User: The target is an Arm DNA-binding domain-containing protein from Bacteroidales, possibly just one domain of it.

Target sequence: MKVLLYLKKSGLDKSGKAPIMGRITIGRSIAQFSCKLSCNPGLWNSRESRMDGKSREAVEINGRLENLLLSIQSTYQSLIAKGQSFDATDVKEQFQGSVQARCRLIERLGIYSSRRKKAISV

Starting minibinder: SNNLEGMSRKELEAALREAAEAYLKAEEEAAKDPDLTDEEVEDKGFEAFQKANQKIFDEVLKGVENDPKKKEKVIDEVNEVMLEKQVEVYDAQ

The two are predicted to dock like this:
């Protein structure tokens, strides 16, 4: 599994910040999500996937990005441990709000019986 | 770098750059519609990107579908170049 964090510079808001996006890749499977964070493009370090500087904003954003990457990695390891097949979409769905989606009674009843999970070699 | 089945490294890089550019182009066109939310615009971009990437995978995997080691190696190389070209396209904005 690979995760890319990148700035969508085409989506500048009124303050000149661009949204931080994430992409999960497993084999040929790709899933994309919003990190729900924004960064000034001049301060984004694409090689390090983080905001440059030591400002309060940079520390907070980089801390949230680190926690997000740890959460994605933890989700991936949980799916590996289940021993069933899964893809990048499965990691995204479980990472982003599986608790919220699973708390929605109608969706849980309808989705569970049709869900497929795959084991991916490590 | 080695040639992939049915596609040279240079051809692969060009195709994956085009896929990354298709993402941005699809978003630009979708953003002209005032009825689309930011999320719907993003979904249009990702849909175009996914479609282009899957066509590239279908092409490069034709010659290796029955060789698991070669298939995995080709997938890893395509994903590496895809990431590289996406970063180049986004940094050029």
């Amino acid at each position: 599994m690979k995760v890319l964090l990148y700035l969508k510079k085409s989506g500048l808001d009124k303050s000149g910040k661009a949204p931080i996006m994430g992409r999960i890749t497993i084999g040929r499977s790709i899933a994309q999500f919003s990190c729900k964070l924004s960064c000034n493009p001049g301060l984004w370090n694409s090689r390090e996937s983080r905001m440059d500087g030591k400002s309060r904003e940079a520390v907070e954003i980089n801390g949230r990005l680190e926690n997000l990457l740890l959460s994605i990695q933890s989700t991936y390891q949980s799916l590996i441990a289940k021993g069933q097949s899964f893809d990048a979409t499965d990691v995204k769905e479980q990472f982003q709000g599986s608790v919220q989606a699973r708390c929605r009674l109608i969706e849980r009843l309808g989705i569970y019986s049709s869900r497929r999970k795959k084991a991916i070699s490590v | 770098s080695n040639n992939l089945e049915g596609m040279s490294r240079k051809e692969l890089e060009a195709a994956l750059r085009e896929a990354a550019e298709a993402y941005l182009k699809a978003e630009e066109e979708a953003a002209k519609d005032p009825d689309l939310t930011d999320e719907e615009v993003e979904d249009k971009g990702f849909e175009a990107f996914q479609k282009a990437n899957q066509k590239i995978f279908d092409e490069v995997l034709k010659g290796v579908e029955n060789d698991p080691k070669k298939k995995e190696k080709v997938i890893d190389e395509v994903n590496e170049v895809m990431l590289e070209k996406q970063v180049e396209v986004y940094d050029a904005q």

All structures and binding effects here are computed predictions, not experimental findings.

The first candidate changes the binder's Y to T at position 23 and M to E at position 82. Y23 packs against and hydrogen-bonds to target Q32, and M82 rests on target I30. I only have budget for better binders. Does this qualify?

Expert: It doesn't; predicted binding goes down, and no reliable pose emerges. Threonine may be too short to reach Q32, and glutamate may suit the nonpolar I30 poorly, but either could be responsible.

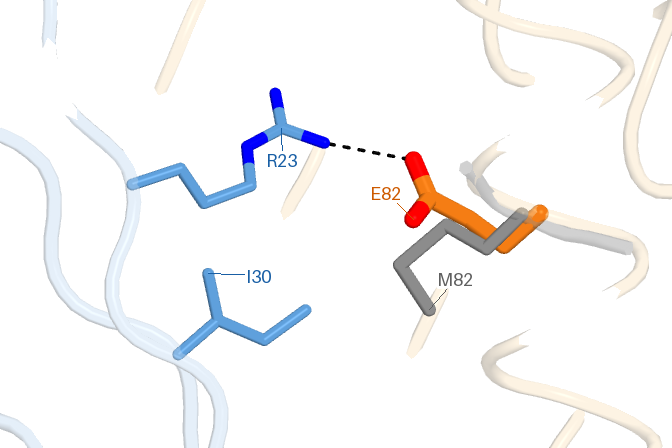
M to E at position 82 near R23 and I30, with the old side chain gray, the new one orange and target residues blue. Each close-up shows one of several predicted models, with close polar atoms joined by dashes; the discussion ignores those that don't recur across predictions.

User: In helix 3, L83 packs on target L4 and D91 hydrogen-bonds to target S46. If we make L to R at position 83 and D to G at position 91, do we lose affinity?

Expert: Yes, predicted affinity falls sharply, and the binder's placement becomes uncertain. Arginine brings charge to a hydrophobic contact, while glycine removes a polar side chain and may loosen the helix. Their effects can't be separated.

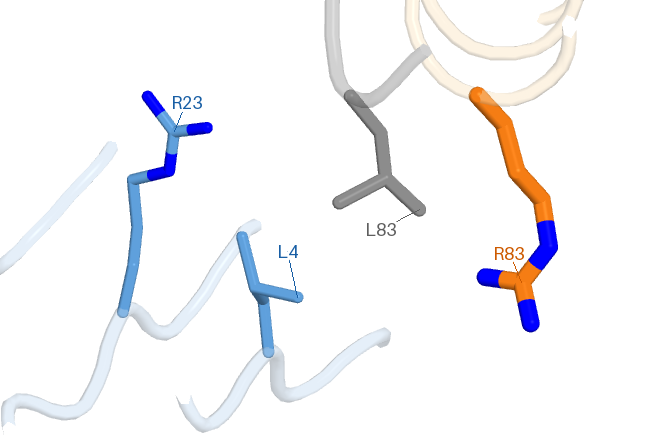
L to R at position 83, laid onto the earlier pose, with target L4 and R23.

User: L61, in helix 2, only grazes target R28. What does L to K at position 61 do to binding?

Expert: Negative, by prediction, with no dependable pose. Lysine's positive charge near R28 could be unfavorable, or leucine may help hold the binder's helices together.

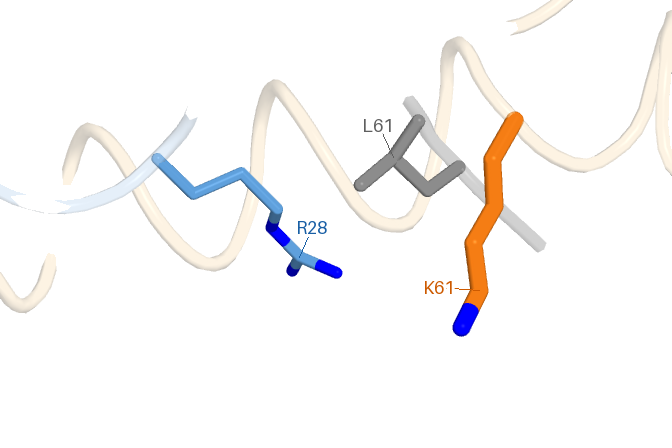
L to K at position 61 beside target R28.

User: Q50 hydrogen-bonds to the backbone of target I30, which N53 just brushes. Are Q to H at position 50 and N to K at position 53 worth the budget?

Expert: They aren't; modelled binding drops and the docking is unresolved. Histidine may miss the backbone bond, or lysine may be unwelcome beside I30. We keep the starting design as the template for further mutations.

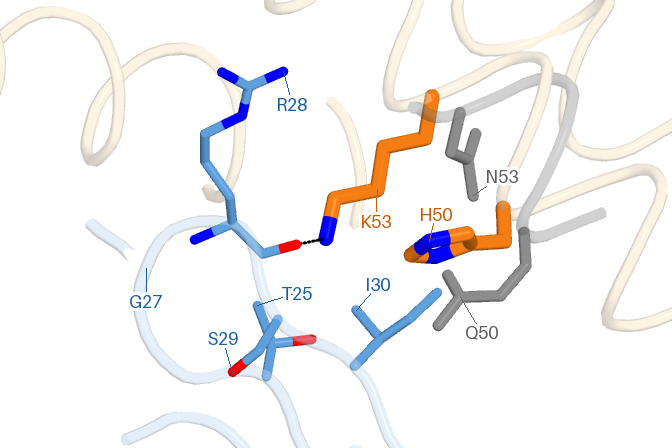
Q to H at position 50 and N to K at position 53, with target T25 and G27 through I30.

User: F57 lies against target R28, and K85 has no lasting target contact. Do F to Y at position 57 and K to M at position 85 cost affinity?

Expert: No, we gain predicted affinity, and both mutations enter the template. Y57 still packs on R28, and M85 makes no steady contact either. Binder E27 loses its hydrogen bond to S10, and binder E42 lets go of M21 and Q32. Aromatic rings suit arginine's flat, charged end, but the contacts don't explain the gain or show which mutation supplies it.

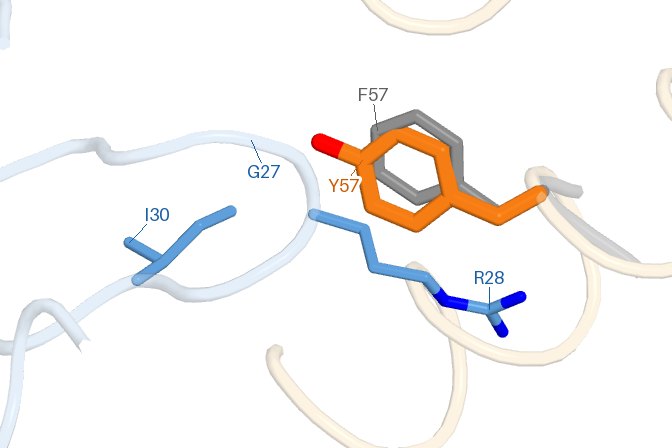
F to Y at position 57, with target G27, R28 and I30.

User: In this template, N53 packs on target I30. What's the effect of N to M at position 53?

Expert: Positive in the prediction, so M53 is carried forward. It also packs on I30, probably offering a better hydrophobic match than asparagine. Binder M82 leaves I30, while F46 gains target R23 and Y90 gains target L4 and R23.

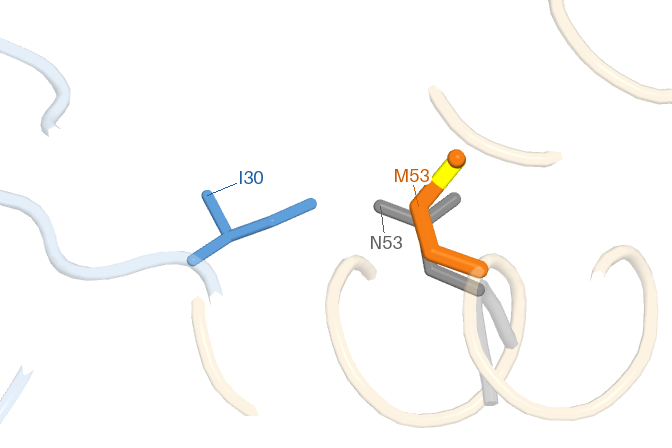
N to M at position 53 beside target I30.

User: Q54 hydrogen-bonds to both the backbone and side chain of target R28. Does Q to E at position 54 qualify as an improvement?

Expert: It doesn't; computed binding goes down. E54 forms a salt bridge with R28, but the earlier hydrogen bonds go, along with the packing F46 and Y90 just gained, while M82 returns to I30. Glutamine's amide can donate a hydrogen bond as well as accept one, which likely matters more here than charge.

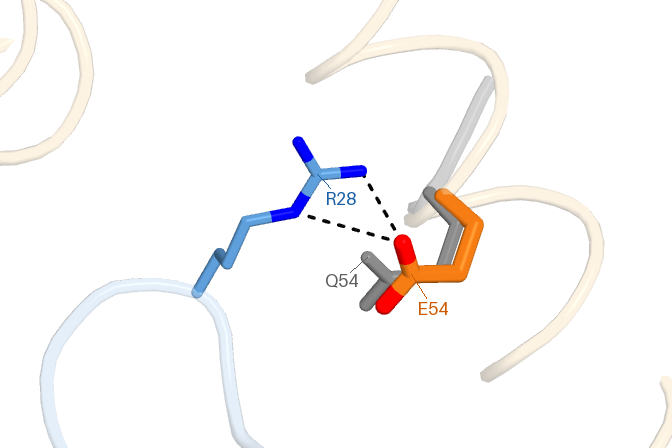
Q to E at position 54 beside target R28.

User: Y23, in helix 1, hydrogen-bonds to target Q32. If we make Y to H at position 23, do we lose affinity?

Expert: No, predicted affinity rises, and H23 joins the template. It keeps the Q32 bond and adds packing on target Y6. Binder F49, M82 and L83 pick up I30, T25 and L4 respectively, although the salt bridge from E27 to K8 goes, as does packing of F46 on R23 and Q86 on L4. A compact polar ring may let the surfaces settle together better.

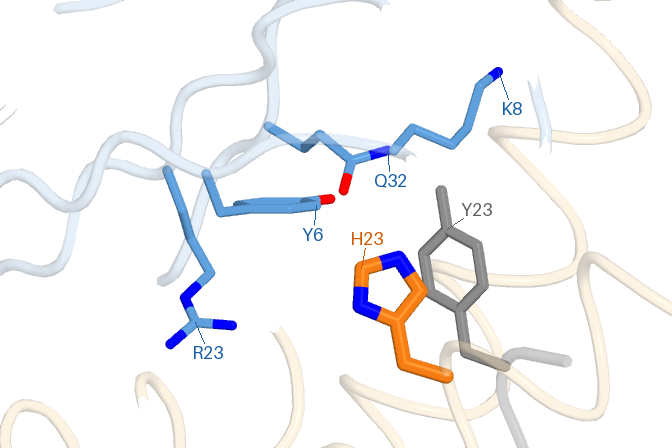
Y to H at position 23, with target Y6, K8, R23 and Q32.

User: F46 covers target I30, A31 and Q32 along a strand. How does F to W at position 46 affect binding?

Expert: Neutral, as modelled, so F46 stays. Tryptophan keeps those contacts and reaches R23. Binder E27 regains its salt bridge with K8, but H23 comes off Y6. There seems to be room for a larger ring, with no net benefit.

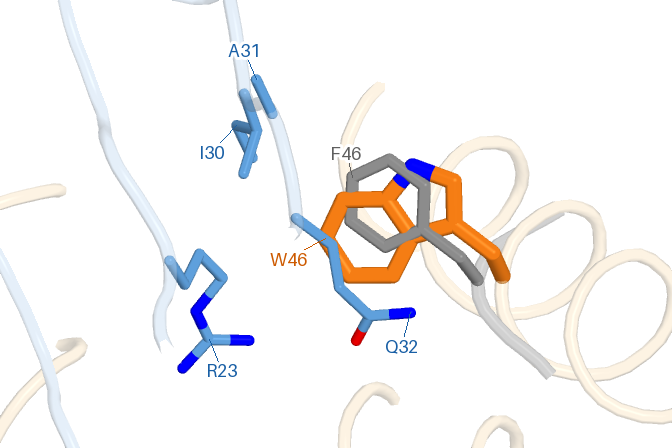
F to W at position 46, with target R23, I30, A31 and Q32.

User: E42, in helix 2, forms a salt bridge with target K8 and packs on target M21. Does E to K at position 42 earn a place in the budget?

Expert: It doesn't; predicted binding drops steeply, leaving no trustworthy pose. Reversing the charge probably turns attraction to K8 into repulsion.

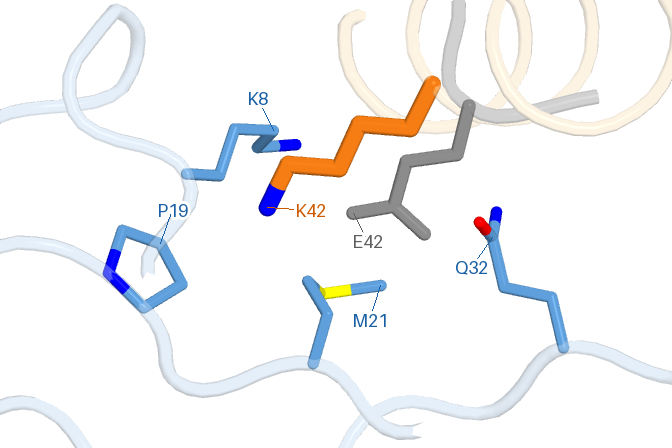
E to K at position 42, laid onto the earlier pose, with target K8, P19, M21 and Q32.

User: With E to H at position 42, replacing that same partner of K8 and M21, do we lose affinity?

Expert: Yes, predicted affinity falls a long way. The binder docks differently, with H42 touching target L4 and S49 and hydrogen-bonding to S49. Histidine is mostly uncharged, so repulsion alone is unlikely to explain both results. The negative charge facing K8 appears to anchor the pose.

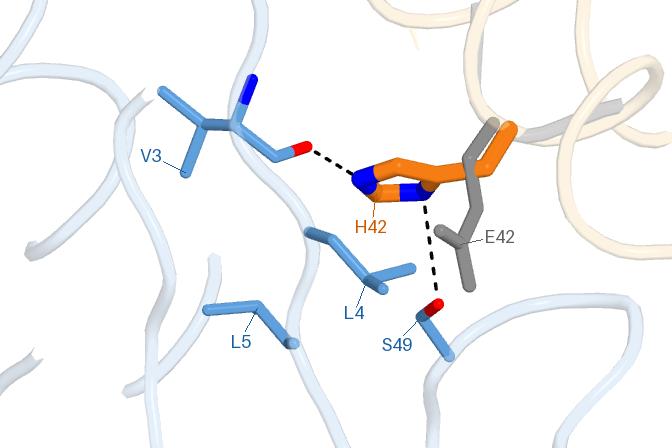
E to H at position 42, with the old binder laid onto the new pose and target V3, L4, L5 and S49 drawn.

User: L61 still has only a glancing contact with target R28. What's the effect of L to P at position 61?

Expert: Strongly negative, by prediction. P61 has no stable target contact, binder Q54 loses hydrogen bonds to R28, and binder K71 brings a like charge close to that arginine. H23 switches from Q32 to R23, and Q86 gains L4. Proline probably distorts helix 2. Since lysine also fares worse, leucine may support the fold here.

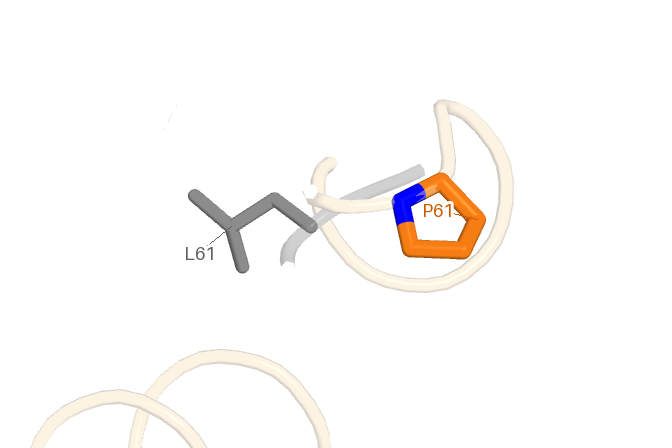
L to P at position 61, with the old binder laid onto the new pose and no target residue near enough to draw.

User: H23 contacts target Y6 and Q32, while I75 in helix 3 packs on target G27 and R28. Do H to R at position 23 and I to R at position 75 make the cut?

Expert: They don't; computed binding is far weaker, with no convincing placement. Both add positive charge near target arginines, R23 and R28, so repulsion is plausible, though neither mutation can be singled out.

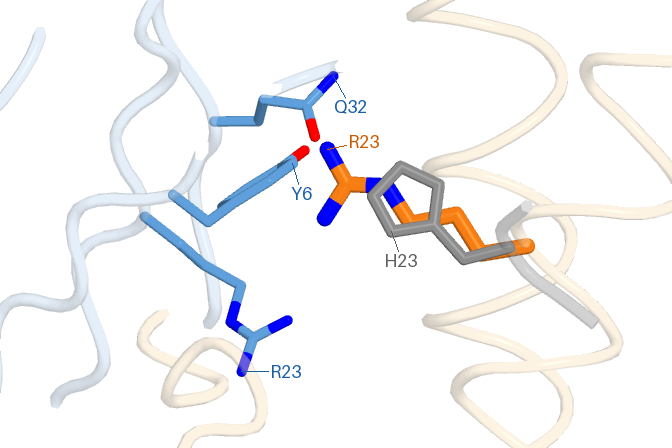
H to R at position 23, laid onto the earlier pose, with target Y6, R23 and Q32.

User: L83 sits against target L4. If we make L to V at position 83, does affinity suffer?

Expert: No, it is predicted to improve, and V83 goes into the template. Valine packs on target K2 instead. H23 trades its Q32 hydrogen bond for one to R23, while binder E42 and F46 add packing on K8 and R23 respectively. A smaller nonpolar side chain may let helix 3 seat more comfortably.

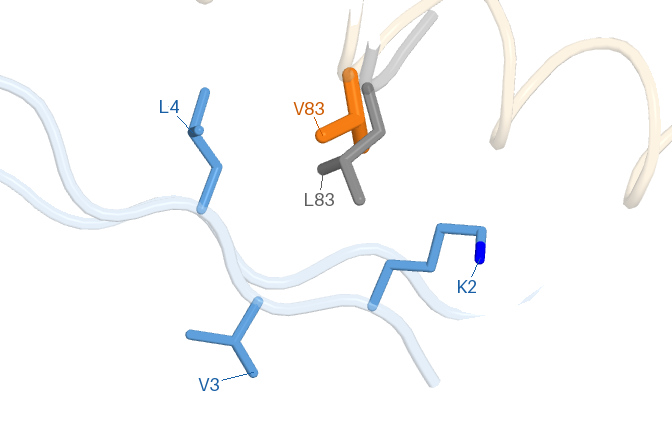
L to V at position 83, with target K2, V3 and L4.

User: One helical turn along, V87 lightly touches target L4 and S46. What does V to K at position 87 do?

Expert: The predicted effect is strongly negative, and no pose is reliable. A long, charged side chain may not fit beside L4, even where valine makes little contact.

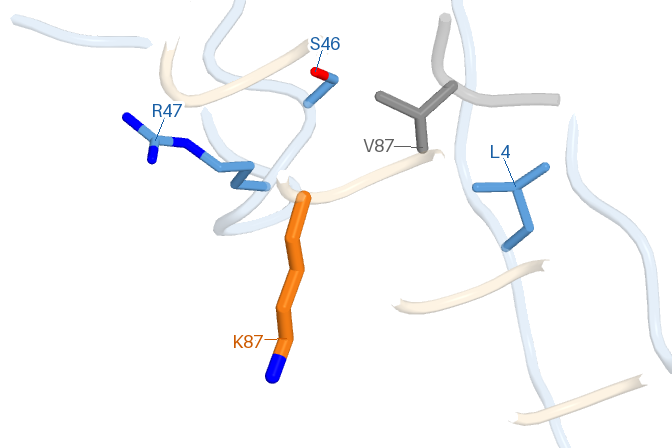
V to K at position 87, laid onto the earlier pose, with target L4, S46 and R47.

User: I75 rests on the target loop at G27 and R28. Does I to N at position 75 qualify?

Expert: It doesn't; modelled binding falls heavily and the docking is uncertain. Asparagine probably can't replace isoleucine's nonpolar packing against the loop. That fits the earlier candidate carrying arginine here, though this one isolates the position.

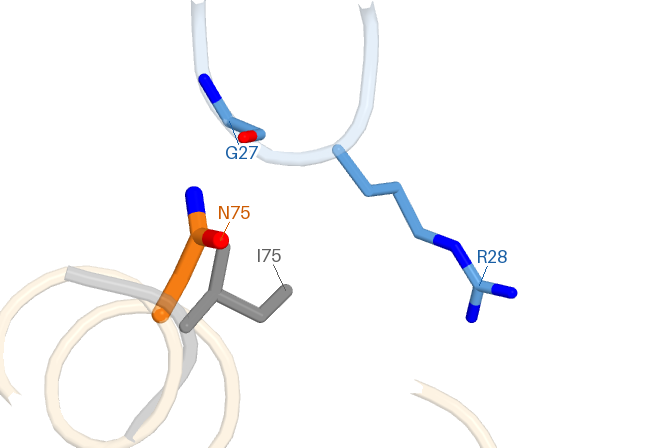
I to N at position 75, laid onto the earlier pose, with target G27 and R28.

User: F46 now touches target R23, I30, A31 and Q32. Do we lose affinity with F to L at position 46?

Expert: No, predicted affinity is about the same, and the template keeps F46. Leucine retains only Q32, but binder Q50 packs on I30, Y57 hydrogen-bonds to the G27 backbone and V87 packs on S46, perhaps compensating. With tryptophan also tolerated, this position seems to accept hydrophobic residues of various sizes.

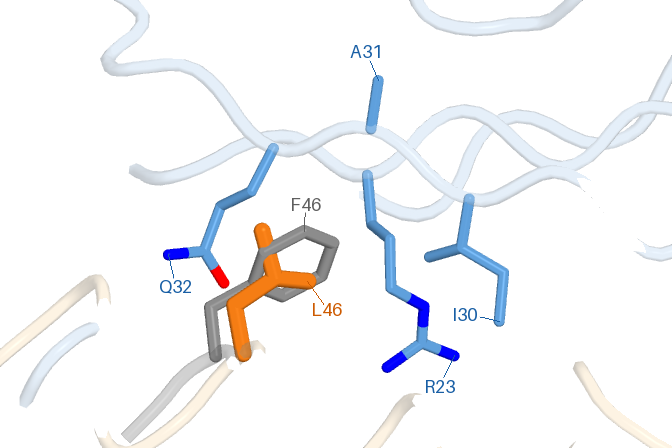
F to L at position 46, with target R23, I30, A31 and Q32.

User: D76, in helix 3, makes no steady contact with the target. What's the effect of D to A at position 76?

Expert: Negative, and the predicted loss is large, with no dependable pose. Direct contacts don't explain it. Aspartate might stabilize the binder or attract this basic target surface from a distance.

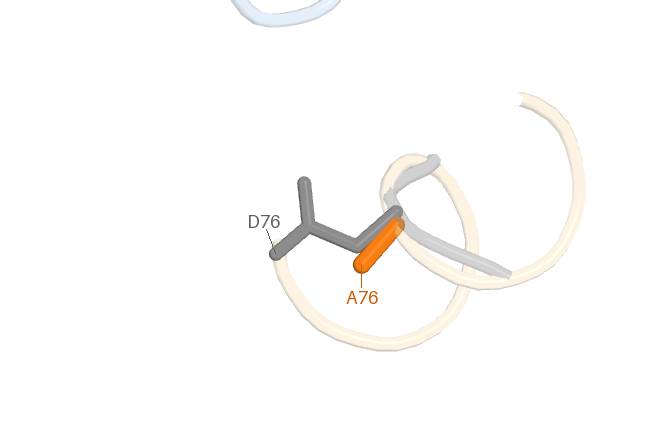
D to A at position 76, laid onto the earlier pose, with no target residue near enough to draw.

User: Which design comes out best, and what does this target want?

Expert: The best is the template carrying H23, M53, Y57, V83 and M85. It is predicted to bind far better than the start, with a confidently modelled interface.

Final sequence: SNNLEGMSRKELEAALREAAEAHLKAEEEAAKDPDLTDEEVEDKGFEAFQKAMQKIYDEVLKGVENDPKKKEKVIDEVNEVMVEMQVEVYDAQ

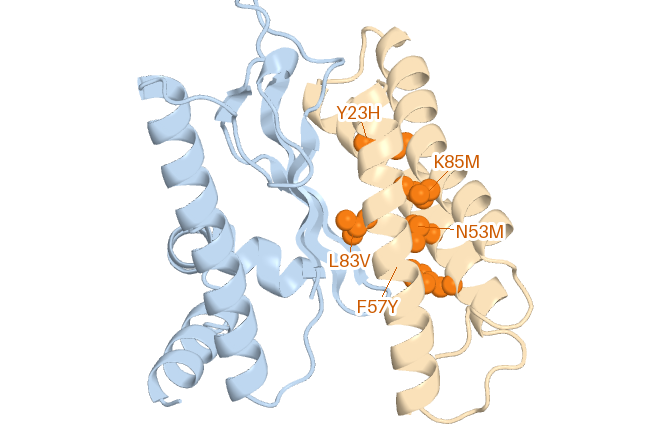
The final complex, with the target pale blue, the binder pale orange and side chains that differ from the start as orange spheres.

The predictions favor nonpolar packing across the target's strands, edged by specific polar contacts. Binder M53 and F49 cover target I30, alongside a hydrophobic residue of flexible size at 46. Position 83 prefers the smaller valine to leucine, and position 23 prefers histidine, which meets target Y6 and R23, to tyrosine.

At the edges, they favor glutamate at binder position 42 facing target K8. The target's R28 loop is held by glutamine at 54, an aromatic ring at 57, isoleucine at 75 and a salt bridge from D58. Binder Q50, N79, Q86, Y90, D91 and Q93 add hydrogen bonds, though none is tested alone.

They disfavor added positive charge near this lysine- and arginine-rich face, proline in helix 2, and trading Q54's hydrogen bonds for a salt bridge. They also favor keeping binder L61, D76 and V87, even though these make little or no contact with the target.